Designing a minibinder for a DUF4375 protein

How does a small helical protein grip a surface where acidic side chains, which prefer water, lie among aromatic and aliphatic ones, which prefer burial? That is the problem posed by our target, the DUF4375 domain-containing protein from Listeria booriae.

Here is the target: MMRLDWPELDERECNKDWESAIEYSYSEWDKDQSNKTKLIRTLFLYWYVYVEDISPFLSDDLVLSRLKTVSSFGKEYLSDNIDFQWLYGYVSSINPELFGKLEDYDEIEQEGRLFIKRALEKEPKNIFLQMLEKGTEPYDKYSKWKYDRRNDLERYFKNFFQGCSLYDEYFAEIGNKSL

And here is our 76-residue starting binder: MSEFFNPFFIIRAMKSLIKLFRELEKKGDKKEIELLKKIMKRRADYGKILIKQINDPRRVRRIRRLIKLMRAVLSQ

Predicted complex (target, then binder):
């Protein structure tokens, strides 16, 4: 599992320049579709933008269409990449309705959970991936597990998700948030 | 379907389902609306279980508000 550093996108996200970040990320990925970092960071940004309603200049239909385009490409060409596995697995297990037909909701949710499990199998000692997989357990088990490992989680997030980008701040928050 | 979400997952799951309902309502897609209501009911039912286990009153309040919104949808 590696850092998904994209300095030009990071700057836009740090400045909360959402219009520029949203257009820049998709446009640059579309020009360079094999670029794993661009795909995965664009996927995350579009998921967050859609769910949190922070794109006043693009219609929800366009945001969702681009989200589906990026995720479908990732599933076809990056399905074995650990970073795609955990990030797509994370967003698709939360919001299966964004990544396929509504009738396939349960199937897509399970697919997302399997992607997280595959990422964890590649790095079984990775505490961040363990946390993502544990997040599908009953809350009392999840909260106890997270409390018991709170110092290790804090250390991991301070060292790995340390920037001011939306990507870094989001994952640092879910790792540091008290139960 | 998984019966267990942590609090970070359930809030975003509920928000997106409410948003999707509003979009389908505008389009008048009655078959999709009925399928969505079934999913929303399951998430609301899980949300009620989850709020009994959470110690953070701000998270509980936010989840209750989202359950209330989904119940309003389900009664349409």
């Amino acid at each position: 599992m590696m850092r998904l550093d994209w300095p030009e996108l990071d700057e836009r996200e740090c400045n909360k320049d959402w219009e520029s970040a949203i257009e820049y990320s998709y446009s640059e990925w579309d020009k360079d579709q094999s670029n794993k970092t661009k795909l995965i960071r664009t996927l995350f940004l579009y998921w967050y933008v859609y769910v949190e309603d922070i794109s006043p200049f693009l219609s929800d239909d366009l945001v969702l269409s681009r989200l589906k385009t990026v995720s479908s490409f990732g599933k076809e060409y990056l399905s074995d990449n650990i970073d795609f596995q955990w990030l797509y697995g994370y967003v698709s297990s939360i919001n299966p309705e964004l990544f396929g037909k509504l009738e396939d909701y349960d199937e897509i949710e399970q697919e997302g959970r399997l992607f997280i499990k595959r990422a964890l199998e590649k790095e079984p000692k990775n505490i961040f991936l363990q946390m993502l997989e544990k997040g599908t357990e009953p809350y009392d088990k999840y909260s106890k597990w997270k409390y018991d490992r709170r110092n290790d989680l804090e250390r991991y997030f301070k060292n790995f998700f340390q920037g001011c980008s939306l990507y870094d701040e989001y994952f640092a928050e879910i790792g540091n948030k008290s139960l | 379907m998984s019966e267990f979400f942590n609090p970070f997952f359930i809030i975003r799951a509920m928000k997106s389902l409410i948003k999707l309902f509003r979009e389908l309502e505008k389009k008048g897609d009655k078959k999709e609306i009925e399928l969505l209501k079934k999913i929303m009911k399951r998430r609301a039912d899980y949300g009620k279980i989850l709020i009994k286990q959470i110690n953070d009153p701000r998270r509980v309040r936010r989840i209750r508000r989202l359950i209330k919104l989904m119940r309003a949808v389900l009664s349409q």

All structures and binding outcomes here are model predictions, and experiments might tell a different story.

We begin by giving the binder histidine in place of Phe4, phenylalanine in place of both Glu32 and Ile39, and tyrosine in place of Ile54. Given these changes, the model expects diminished binding. Loop position 4 leaves target residues Thr136 to Pro138, and loop position 54 leaves target Tyr139. Those losses probably outweigh the new phenylalanines' contact with target Leu102.

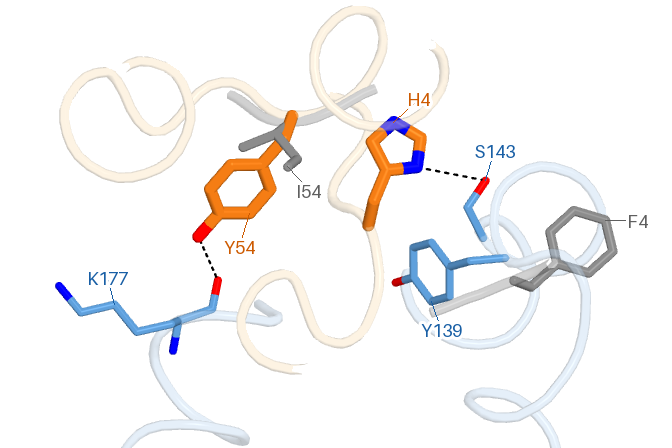
Histidine for Phe4 and tyrosine for Ile54, old binder overlaid on the new pose, with old side chains gray, new ones orange, and target Tyr139, Ser143 and Lys177 blue. Here and below, any dashes link polar atoms that lie close in one sampled model; a bond that most other predictions lack is treated as absent in the text.

Back on the starting design, we put glutamate in place of Phe9 and isoleucine in place of Glu23, both in the first helix. This variant is predicted to bind more strongly, and becomes the best design so far. Glu9 keeps the contacts with target Tyr90 and Ile94. Glu23 sits near the target's acidic Asp60 and Asp61, whereas neutral isoleucine rests against Asp60. Relief of repulsion is plausible, though neither change is tested alone.

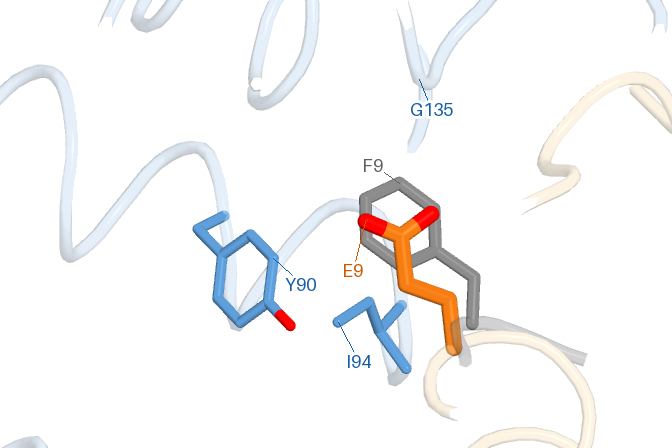
Glutamate for Phe9, with target Tyr90, Ile94 and Gly135.

For alanine in place of Ser2, arginine in place of Phe8, phenylalanine in place of Leu36 and serine in place of Asn55, the model expects binding to fall. In the first helix, Phe8 lies against target Glu173, Ile174 and Lys177. Arginine pairs with the glutamate, but loses the isoleucine and brings positive charge near the lysine, perhaps a poor trade.

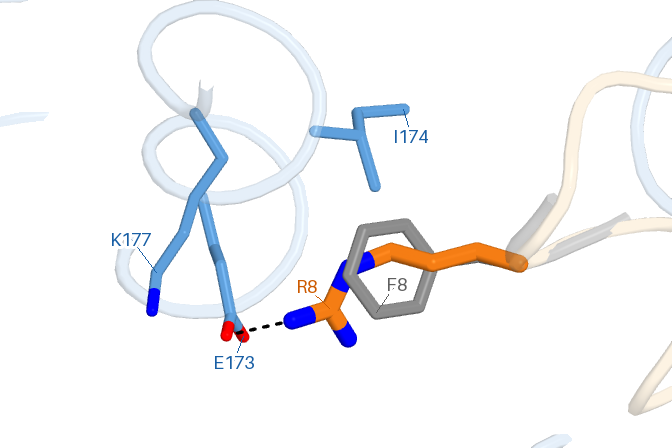
Arginine for Phe8, with target Glu173, Ile174 and Lys177.

Given alanine in place of Met1, leucine in place of Phe5, threonine in place of Leu17 and phenylalanine in place of Ile54, expected binding is greatly diminished. In the opening loop, position 1 leaves target Tyr105, and position 5 shifts from target Thr136 to Ile94. The shorter Thr17 hardly reaches target Glu97. Unchanged residues lose contacts too, suggesting a wider disturbance.

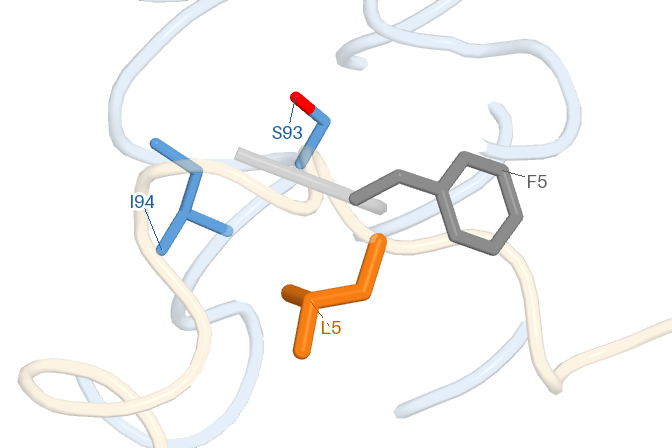
Leucine for Phe5, old binder overlaid on the new pose, with target Ser93 and Ile94.

Next come leucine in place of Glu9, glycine in place of Ala13, arginine in place of Lys19 and proline in place of Arg43. Predicted binding is far weaker than for the best design so far. Arg19 preserves the salt bridges to target Asp53 and Asp60, but Pro43 gives up a hydrogen bond to target Tyr105 and a salt bridge to Glu109. Proline and glycine may also destabilize their helices.

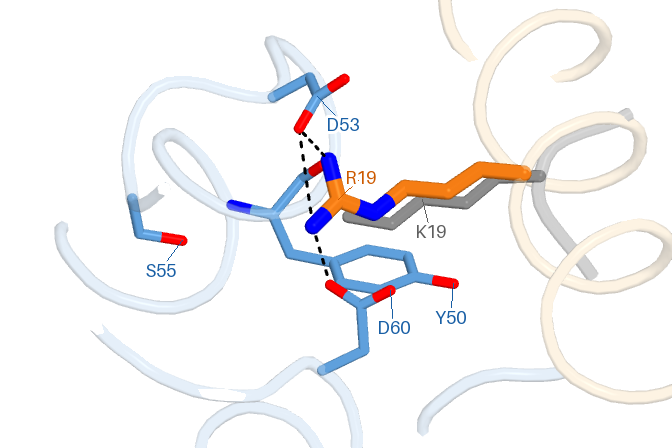
Arginine for Lys19, with target Tyr50, Asp53 and Asp60.

For tyrosine in place of Phe4, glutamine in place of Leu17, alanine in place of Leu50 and histidine in place of Arg59, the model expects binding to hold. Tyr4 meets target Glu137 and Pro138, and Gln17 hydrogen-bonds to target Tyr105, while Ala50 falls short of target Tyr139. Gains and losses seem to cancel, and nothing carries forward.

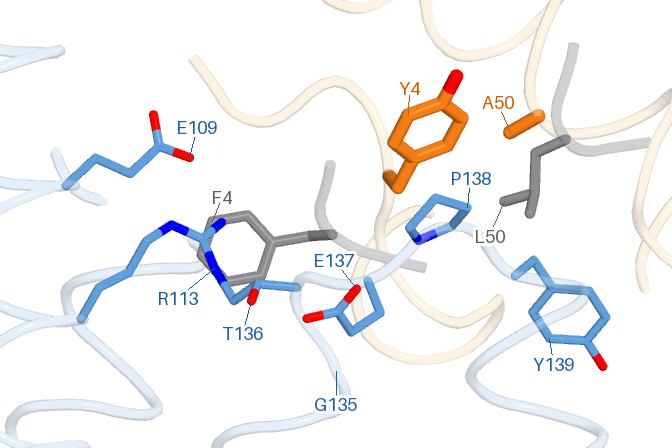
Tyrosine for Phe4 and alanine for Leu50, with target Thr136, Glu137, Pro138 and Tyr139.

Given lysine in place of Arg43 and valine in place of Ile54, expected binding is essentially unaltered, and neither is kept. Valine still touches target Tyr139. Lysine retains the salt bridge to target Glu109 without the hydrogen bond to Tyr105, suggesting that this bond is dispensable.

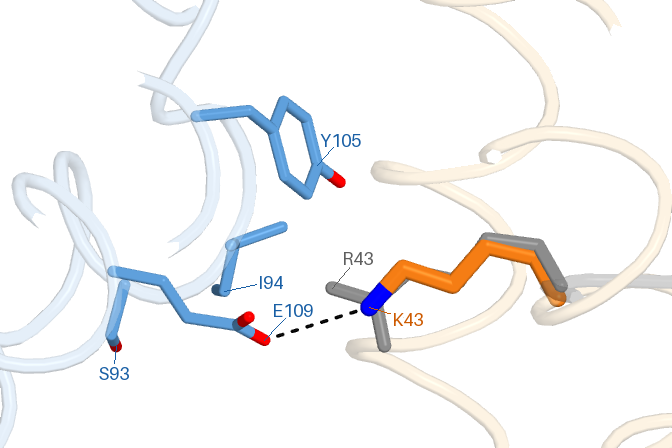
Lysine for Arg43, with target Tyr105 and Glu109.

The next step puts proline in place of Glu3, valine in place of Ile23, aspartate in place of Arg42 and leucine in place of Ile54. This variant is predicted to bind less strongly. Pro3 gains contact with target Arg113, but Val23 loses target Asp60. In the second helix, reversing the charge at position 42 removes a salt bridge to target Asp106, a likely contributor.

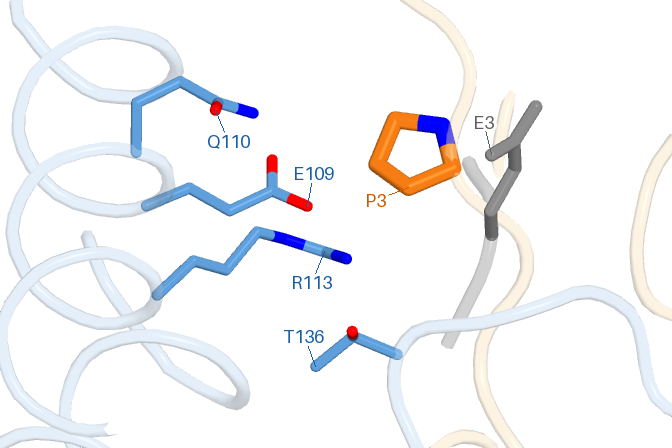
Proline for Glu3, with target Glu109, Gln110 and Arg113.

For asparagine in place of Phe4, proline in place of Asn6, glycine in place of Ser16 and isoleucine in place of Leu35, the model expects binding to rise, so all four carry forward. Where phenylalanine only leans on target Thr136, Asn4 hydrogen-bonds to that residue's backbone and, through its own backbone, to target Arg113. Pro6 settles against target Gly135 and Tyr142 and may stiffen the loop. Together they may offset the hydrogen bonds lost at binder positions 6 and 16.

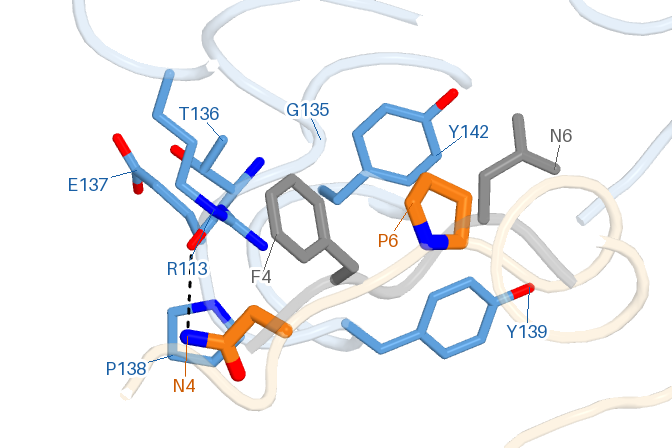
Asparagine for Phe4 and proline for Asn6, with target Arg113, Gly135, Thr136 and Tyr142.

Given isoleucine in place of Leu17 and methionine in place of Leu20, the model expects much the same binding, and both leucines stay. Along the first helix, Ile17 draws back from target Tyr105, while Met20 exchanges target Leu102 for Leu64. Nonpolar contact moves around without evident benefit.

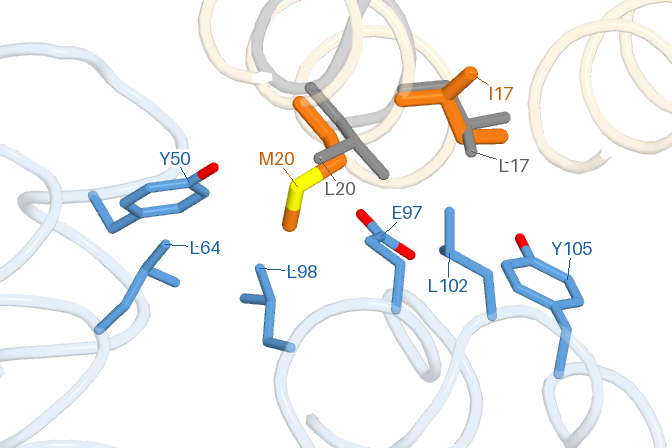
Methionine for Leu20 and isoleucine for Leu17, with target Leu64, Glu97, Leu102 and Tyr105.

Now take tryptophan in place of Phe8 and tyrosine in place of Ala13. Predicted binding is weaker than for the best design so far. Tyr13 keeps contact with target Ile94, and Trp8 hydrogen-bonds to target Tyr90 and reaches Gly135 and Tyr142. However, binder Asn4 loses its hold on target Thr136. The added bulk may be displacing the opening loop.

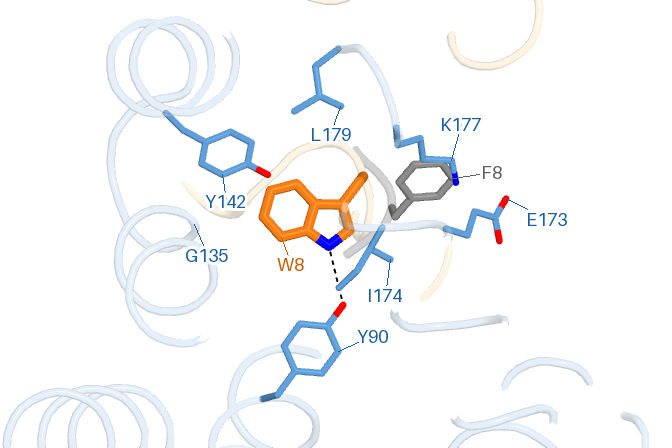
Tryptophan for Phe8, with target Tyr90, Gly135, Tyr142 and Ile174.

For isoleucine in place of Phe8 and phenylalanine in place of Arg12, the model expects binding to rise, and both are kept. Position 12 gives up its salt bridge to target Glu52, but the ring adds target Tyr48 and Tyr170 to the existing contacts with Trp47 and Val51. One helical turn away, Ile8 also reaches target Tyr170. This aromatic patch appears to prefer nonpolar partners, though we cannot divide the credit.

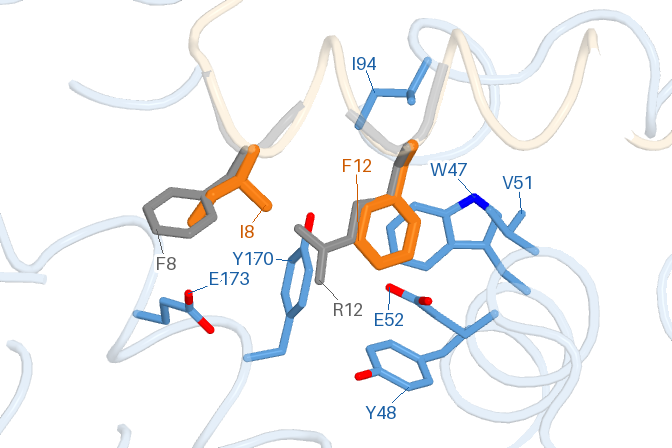
Phenylalanine for Arg12 and isoleucine for Phe8, with target Trp47, Tyr48, Val51 and Tyr170.

Given histidine in place of Met1, leucine in place of Phe5, phenylalanine in place of Leu36 and tyrosine in place of Arg59, expected binding is about unaltered, and none is adopted. Leu5 only grazes target Ile94, where phenylalanine lies snugly. From the third helix, Tyr59 adds a hydrogen bond to target Glu173, which may compensate.

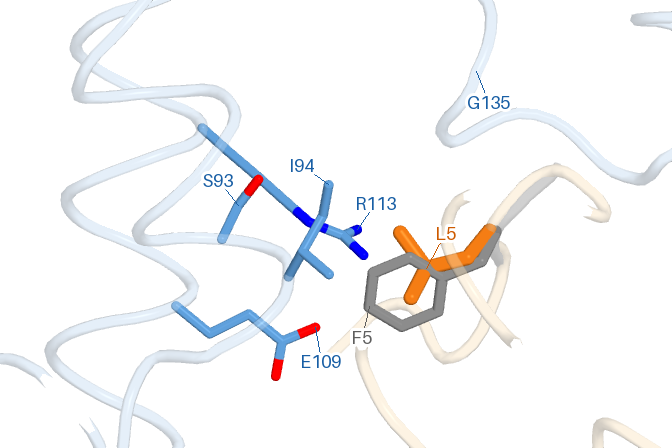
Leucine for Phe5, with target Ile94, Arg113 and Gly135.

With leucine in place of Glu32 and arginine in place of Gln53, both in the second helix, the variant is predicted to bind about as strongly as the best design so far, which stands. Position 32 touches target Leu102 either way, and Arg53 adds a salt bridge to target Asp140. The contacts do not explain why this brings no gain.

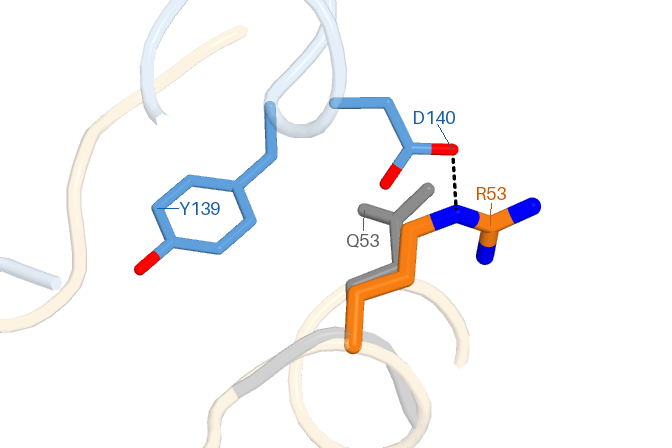
Arginine for Gln53, with target Tyr139 and Asp140.

For tyrosine in place of Ser2, tryptophan in place of both Asn4 and Ile8, and leucine in place of Phe12, the model expects binding to fall. The opening loop loses both hydrogen bonds to the backbone of target Thr136, and Leu12 misses target Tyr48. A new hydrogen bond from Trp8 to target Tyr170 apparently cannot make up the difference.

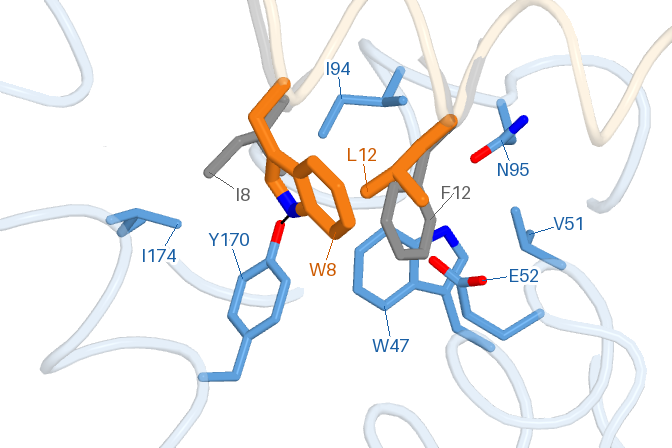
Leucine for Phe12 and tryptophan for Ile8, with target Trp47, Val51, Tyr170 and Ile174.

The best design overall therefore carries Asn4, Pro6, Ile8, Glu9, Phe12, Gly16, Ile23 and Ile35. It is predicted to bind far better than the start, with a confidently modelled interface.

Here is its sequence: MSENFPPIEIIFAMKGLIKLFRILEKKGDKKEIEILKKIMKRRADYGKILIKQINDPRRVRRIRRLIKLMRAVLSQ

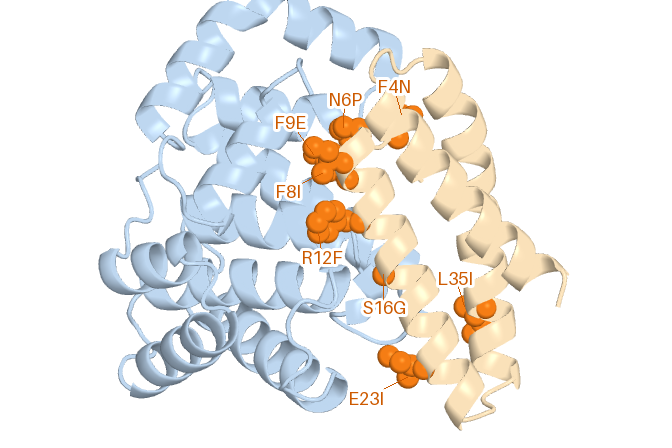
The final complex, target pale blue and binder pale orange, with side chains that differ from the start as orange spheres.

So what does this target want? Bearing in mind that changes come in groups, the predictions favor a nonpolar center on the binder's first helix: phenylalanine at 12 against target Trp47, Tyr48 and Tyr170, with isoleucine at 8 alongside. In the opening loop, they favor small hydrogen-bonding side chains at 2 and 4, facing the backbone of target Thr136, and proline at 6.

Around that center, they favor nonpolar side chains against target Leu102, Tyr105 and Tyr139, and positive charges at binder positions 19, 42 and 43 to meet the target's acids. They weigh against acidic residues at binder positions 23 and 42, proline at 43, and arginine or tryptophan at 8.